The target was RecQ-mediated genome instability protein 2 from Acanthomorphata.

Target sequence: MNTATGERKRPPPVKVLSGQLRTAKENRGKADSGDGWSVKLGKGRSLAVSLVWMQGTVVEVQIDRNTVLLMDETGTFGVQGVNSIPKGKPCLSQGKYVMVMGVILAVSPEPVIRAVKMADLSELAALHRRMWKLEVEELQQLLA

Starting nanobody, numbered sequentially along the chain: EVQLVESGGGLVQAGGSLRLSCVASGIGANLNYMAWYRQPPGNERDWVATIVNEYIVYADSVKGRFTVSRDNAKNTLYLQMNSLEPEDTATYYCWDYRRNIWGQGTLVTVSS

All structures and binding effects described here were predicted by computation, not measured.

The binder was first changed by mutating arginine 98 to tyrosine in CDR3, and predicted binding improved. Arg98 had lain against the target's Glu60 and Gln62, forming a salt bridge with Glu60. Tyr98 kept both neighbours and replaced the bridge with a hydrogen bond. Elsewhere, binder Tyr33 exchanged target Glu60 for Leu69 and Thr76, while binder Tyr37 lost its hydrogen bond to target Arg22 and its packing against Pro109, so the gain may not have been purely local. This variant became the working design.

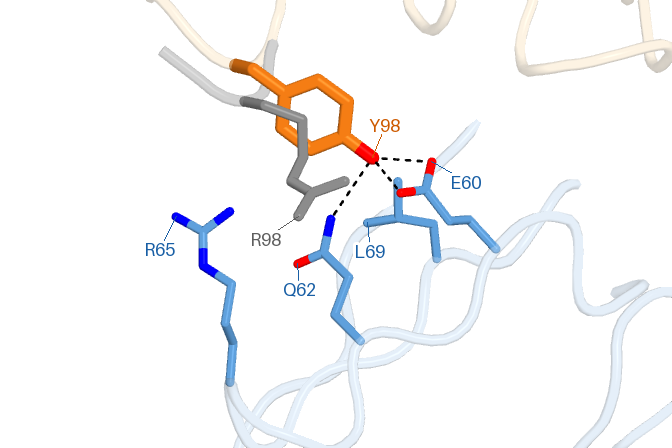
Arginine 98 to tyrosine near target Glu60 and Gln62, with the old side chain gray, the new one orange and target residues blue. Each close-up shows one of several predicted models, with close polar atoms joined by dashes; only those that persist from model to model count as bonds in the text.

With tyrosine 55 to arginine introduced in CDR2, the computed affinity fell sharply. The tyrosine ring had rested on the target's Val59, Met71 and Gln94, whereas the variant could not be placed reliably on the target. A flexible, charged side chain was probably a poor substitute for a ring on this largely nonpolar patch. Tyr55 stayed.

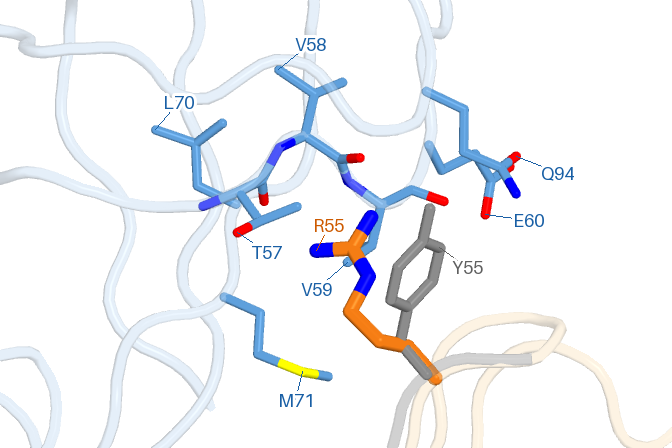
Tyrosine 55 to arginine, laid onto the earlier pose beside target Val59, Met71 and Gln94.

According to the structural model, valine 57 to threonine in CDR2 together with tyrosine 97 to arginine in CDR3 increased binding. Thr57 sat against target Met71 and Gly75, as the similarly shaped valine had. Arg97 preserved the contact with target Leu69 and formed salt bridges to Glu60 and Glu110, making charge pairing a plausible source of the gain, although this variant did not separate the mutations. Binder Tyr33 and Tyr37 recovered their original contacts, and Tyr98 lost its hydrogen bond. Both mutations were carried forward.

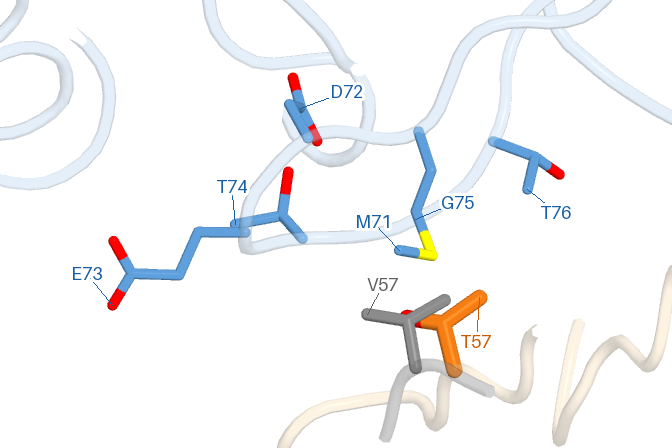
Valine 57 to threonine beside target Met71 and Gly75.

Predicted binding by the variant combining threonine 50 to aspartate and valine 52 to arginine, both in CDR2, trailed far behind that of the working design. Thr50 had only grazed target Arg22 and Thr76, while Val52 had nestled against target Val59 and Leu69. No dependable binding arrangement emerged. Burying new charges near those hydrophobic residues may have been costly, but either mutation could have been responsible, and both were dropped.

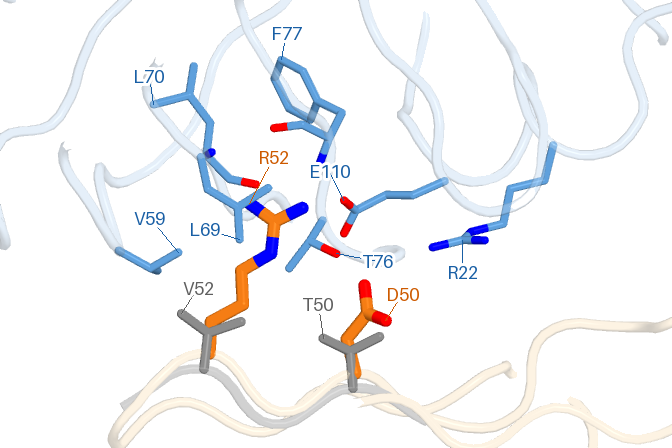
Threonine 50 to aspartate and valine 52 to arginine, laid onto the earlier pose near target Arg22, Val59, Leu69 and Thr76.

The binder was next changed by tyrosine 33 to arginine in CDR1 and glutamate 54 to lysine in CDR2, and stronger predicted binding followed. Arg33 lay against target Glu60, as the tyrosine had, and added a salt bridge to it. Glu54 had lacked a stable partner, and Lys54 merely brushed target Gln94. Binder Val52 also gained contact with target Glu60, and binder Tyr98 gained packing against target Gln62 and a backbone hydrogen bond with Arg65. Added positive charge may have suited the nearby acidic residues, but neither mutation could be credited alone. Both entered the working design.

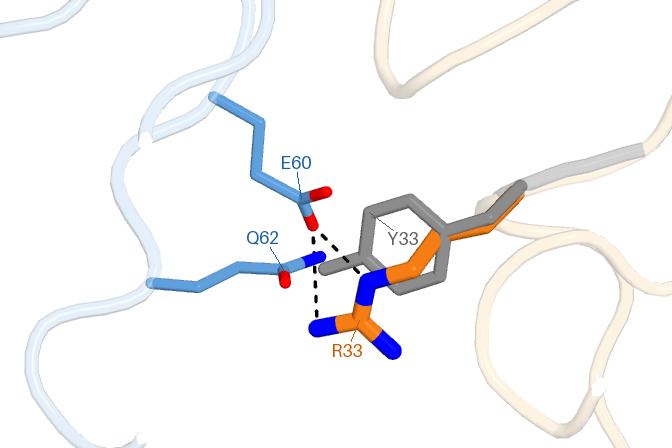
Tyrosine 33 to arginine beside target Glu60 and Gln62.

With threonine 50 to leucine and tyrosine 55 to phenylalanine introduced in CDR2, the modelled affinity dropped steeply. Thr50 had made only glancing contact with target Thr76, and Tyr55 had covered target Val59, Met71 and Gln94. One mutation added nonpolar bulk and the other removed a hydroxyl, but the variant's position on the target was too uncertain to show what either did. Neither was kept.

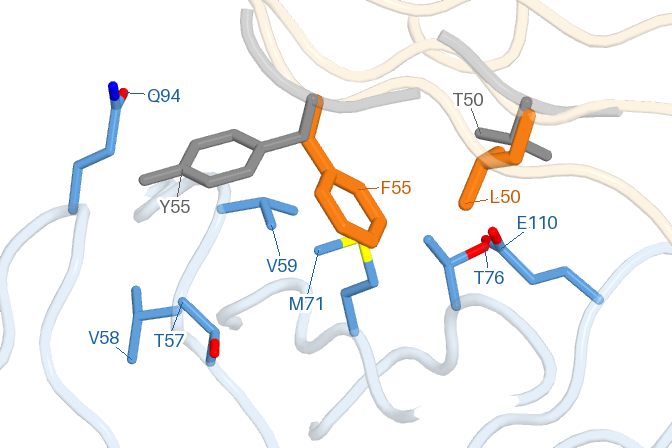
Threonine 50 to leucine and tyrosine 55 to phenylalanine, laid onto the earlier pose near target Val59, Met71, Thr76 and Gln94.

In the model, tyrosine 98 to phenylalanine left binding essentially unaffected. The CDR3 ring still lay against target Gln62 and Arg65, although the backbone hydrogen bond with Arg65 disappeared. This suggested that neither that bond nor the hydroxyl contributed much while the ring remained in place. The working design retained Tyr98.

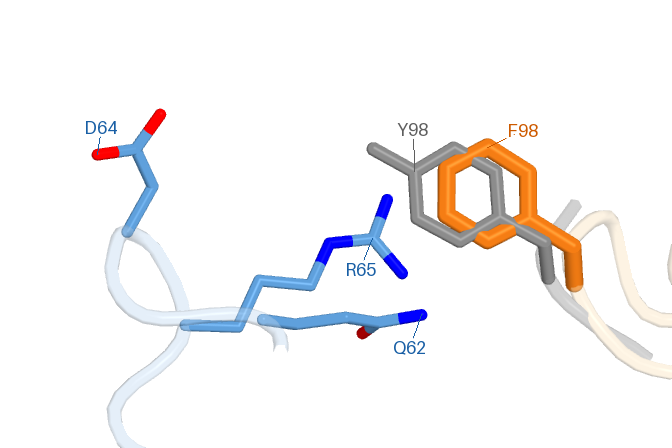
Tyrosine 98 to phenylalanine beside target Gln62, Asp64 and Arg65.

Computed binding by the variant with arginine 97 to tyrosine and tyrosine 98 to arginine fell far short of the working design's. These mutations restored the starting CDR3. Tyr97 touched target Leu69 but could not form the salt bridges to Glu60 and Glu110. Arg98 bridged to target Glu60 and touched Gln62, but gave up Arg65. Binder Tyr37 and Val52 also lost their contacts with target Arg22 and Glu60, respectively. A positive charge one position along apparently could not do the same job, and the swap was discarded.

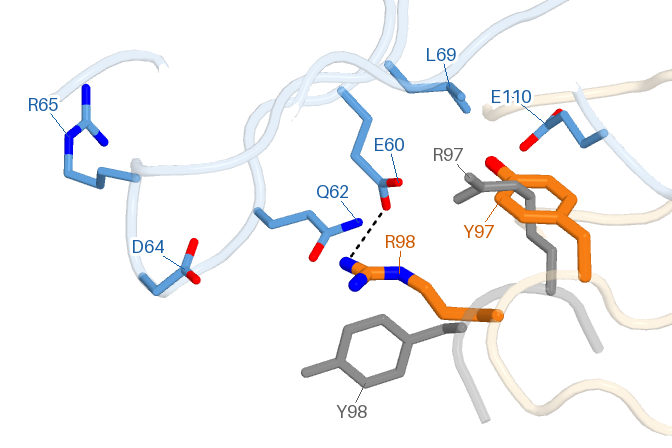
Arginine 97 to tyrosine and tyrosine 98 to arginine among target Glu60, Gln62, Arg65, Leu69 and Glu110.

Changing arginine 97 to phenylalanine brought a large impairment in predicted binding. The ring maintained contact with target Leu69, but both salt bridges vanished, as did the hydrogen bond from binder Tyr37 to target Arg22. New packing between binder Thr50 and target Thr76 did not compensate. Hydrophobic contact alone seemed insufficient at a site flanked by glutamates, and Arg97 remained.

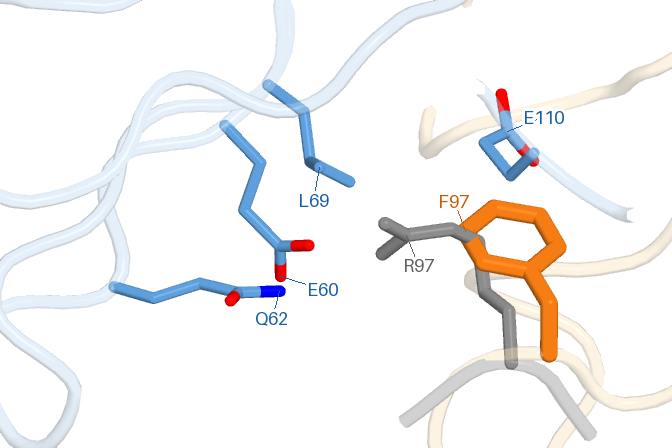
Arginine 97 to phenylalanine near target Glu60, Leu69 and Glu110.

With arginine 33 to leucine in CDR1 and tyrosine 98 to phenylalanine in CDR3, the expected affinity fell greatly. Arg33 had paired with target Glu60, and Tyr98 had engaged target Gln62 and Arg65, but the variant gave no trustworthy complex for comparison. Since Phe98 alone had been tolerated, suspicion fell on Leu33 or on the combination. Both mutations were set aside.

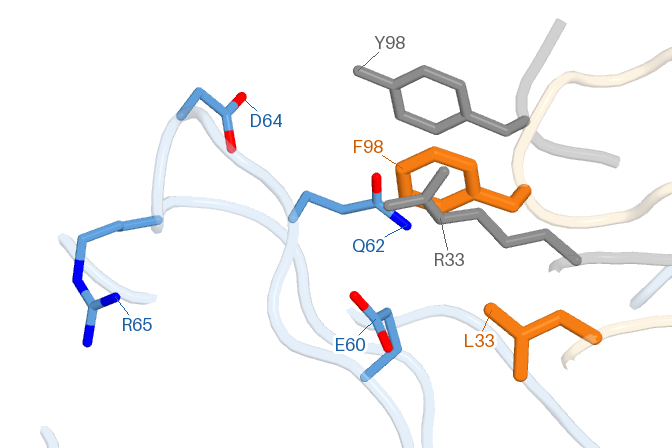
Arginine 33 to leucine and tyrosine 98 to phenylalanine with target Glu60, Gln62 and Arg65.

According to the model, arginine 33 to aspartate left binding about the same. The mutation removed the CDR1 salt bridge and put a negative charge close to target Glu60, which would ordinarily be unfavorable, so the contacts did not explain the result. It did suggest that the bridge was dispensable and that its loss could not by itself account for the Leu33 variant. The working design kept Arg33.

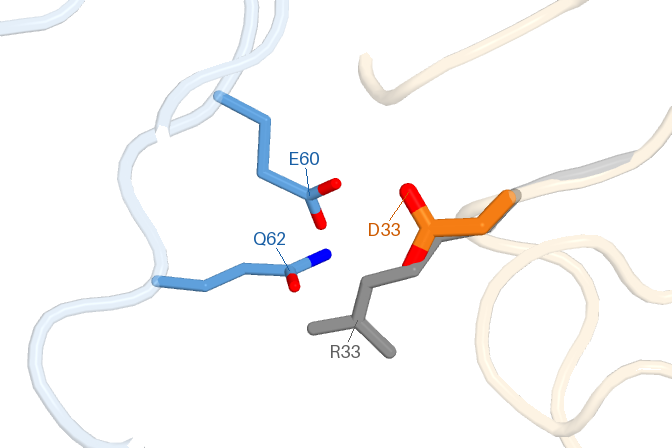
Arginine 33 to aspartate beside target Glu60 and Gln62.

Predicted binding by the CDR2 variant with valine 52 to proline and threonine 57 to asparagine lagged far behind the working design's. Pro52 held on to target Val59 but lost Glu60 and Leu69, while Asn57 kept target Met71 but lost Gly75. The binder shifted, its Tyr55 leaving target Val59 and Met71 and its Tyr37 losing the bond to target Arg22. Proline restricts the backbone and may have distorted the loop, though asparagine could also have contributed. Neither was adopted.

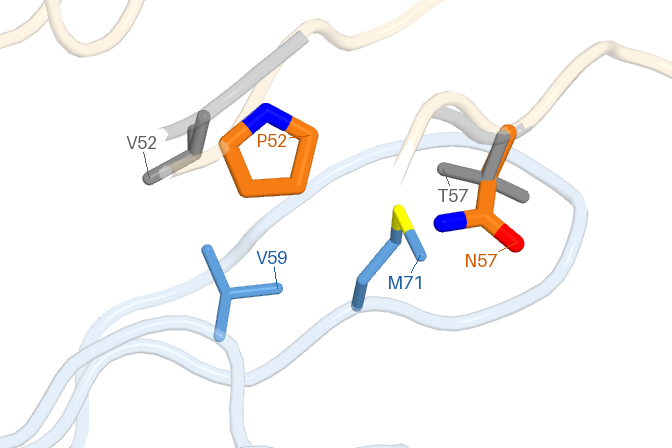
Valine 52 to proline and threonine 57 to asparagine near target Val59 and Met71, with the old binder laid onto the new pose.

CDR2 was then changed by asparagine 53 to glycine and threonine 57 to leucine, and much weaker computed binding followed. Asn53 had formed hydrogen bonds with the target's Val59 backbone and Gln94, whereas glycine, lacking a side chain, made no lasting contact. Leu57 touched target Gly75 but no longer Met71, and binder Tyr37 again lost target Arg22. Removal of a polar anchor and a poor fit of the larger leucine were both plausible causes. The working design was unchanged.

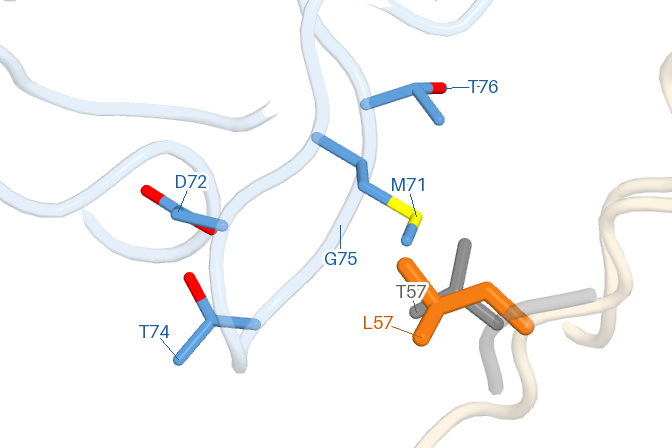
Threonine 57 to leucine near target Met71, Thr74 and Gly75.

With arginine 97 to tyrosine introduced alone, the predicted affinity fell markedly. Tyr97 reached target Leu69 and Glu110 but offered no charge to either glutamate. Binder Tyr98 lost its backbone hydrogen bond with target Arg65, while binder Thr50 gained contact with target Thr76. Because Thr57 was still present, this reversal supported the inference that Arg97 had driven their earlier joint gain. Arginine was retained.

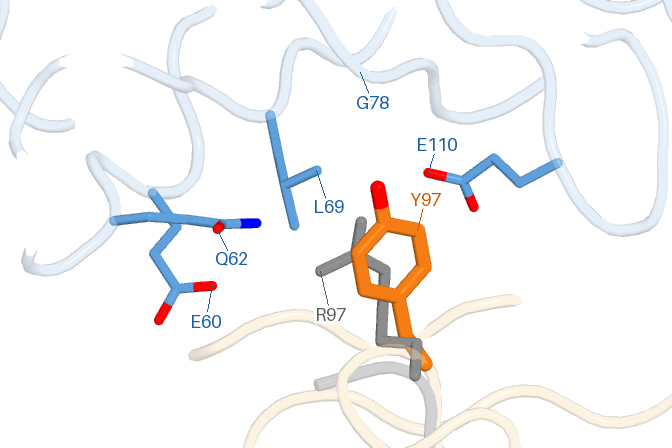
Arginine 97 to tyrosine near target Glu60, Leu69 and Glu110.

The model indicated that tyrosine 55 to phenylalanine by itself had little effect on binding. Phe55 covered target Val59, Met71 and Gln94 as tyrosine had, suggesting that the ring mattered more than the hydroxyl. The earlier loss with Leu50 and Phe55 therefore probably arose from the leucine or the pairing. Binder Arg97 also lost its bridge to target Glu60 without evident cost, hinting that its bridge to Glu110 could suffice. The mutation was not carried forward.

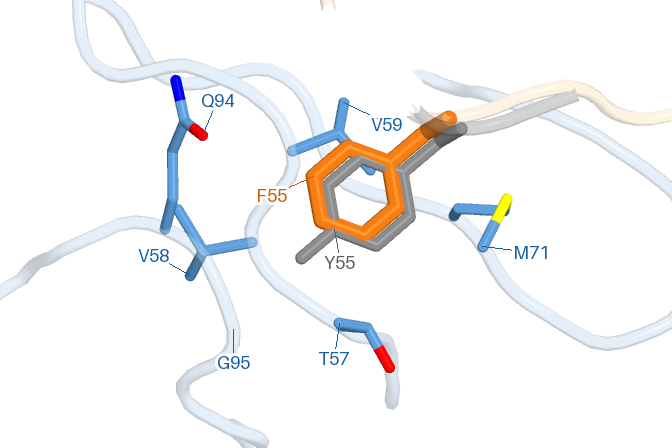
Tyrosine 55 to phenylalanine beside target Val59, Met71 and Gln94.

Modelled binding by the arginine 97 to glutamate variant was far below that of the working design. Glu97 lost the salt bridges and the contact with target Leu69, and instead lay against the like-charged target Glu110. Binder Tyr37 and Val52 also parted from target Arg22 and Glu60, respectively. Repulsion probably added to the loss of attraction seen with the aromatic replacements, and the mutation was rejected.

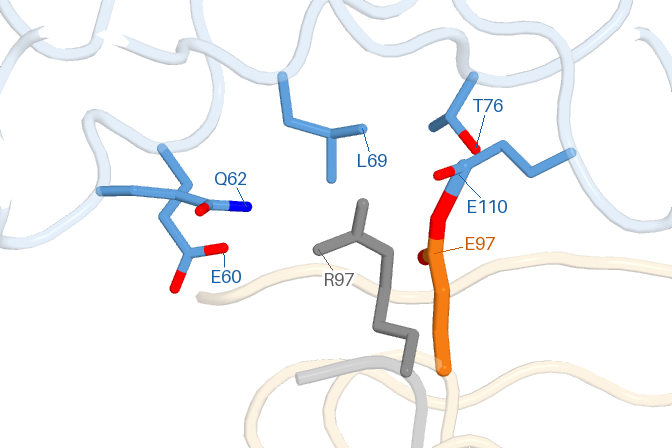
Arginine 97 to glutamate near target Glu60, Leu69 and Glu110.

The best design overall carried tyrosine 33 to arginine, glutamate 54 to lysine, valine 57 to threonine, tyrosine 97 to arginine and arginine 98 to tyrosine. It was predicted to bind far better than the starting nanobody, and its interface was modelled with confidence.

Final sequence: EVQLVESGGGLVQAGGSLRLSCVASGIGANLNRMAWYRQPPGNERDWVATIVNKYITYADSVKGRFTVSRDNAKNTLYLQMNSLEPEDTATYYCWDRYRNIWGQGTLVTVSS

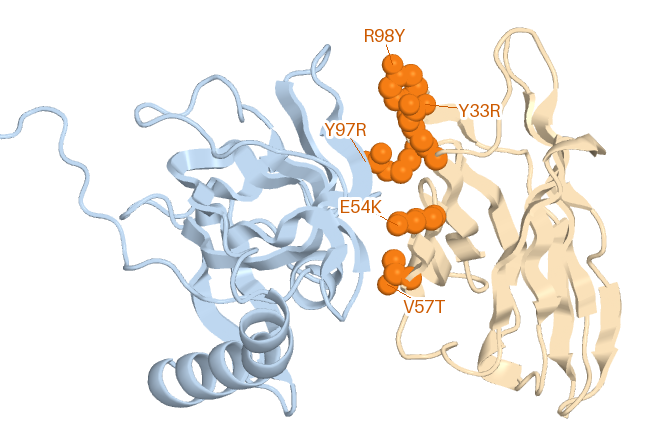
The whole final complex, with the target pale blue, the binder pale orange and side chains that differ from the start as orange spheres.

Against this target, the predictions most clearly favored arginine at binder position 97, where it could lie along target Leu69 and pair with Glu110 and Glu60. They also favored an aromatic ring, either tyrosine or phenylalanine, at position 98 against target Gln62 and Arg65, and at position 55 against target Val59, Met71 and Gln94. Evidence from paired mutations supported a compact CDR2, with small Thr50 and Thr57, hydrophobic Val52 and hydrogen-bonding Asn53. Position 33 accepted either charge, and Lys54 was never tested alone.

The rest of the modelled interface came from binder residues that were never varied. Tyr37, Trp95 and Trp102 gathered around target Pro109, Trp47 lay on target Arg22, Thr74 and Gly75, and Lys63 bonded to the backbone of target Glu73. The predictions argued against aromatic or acidic residues at binder position 97 and arginine at 55. Less certainly, because these mutations came in pairs, they disfavored leucine at 33, aspartate or leucine at 50, arginine or proline at 52, glycine at 53, and asparagine or leucine at 57.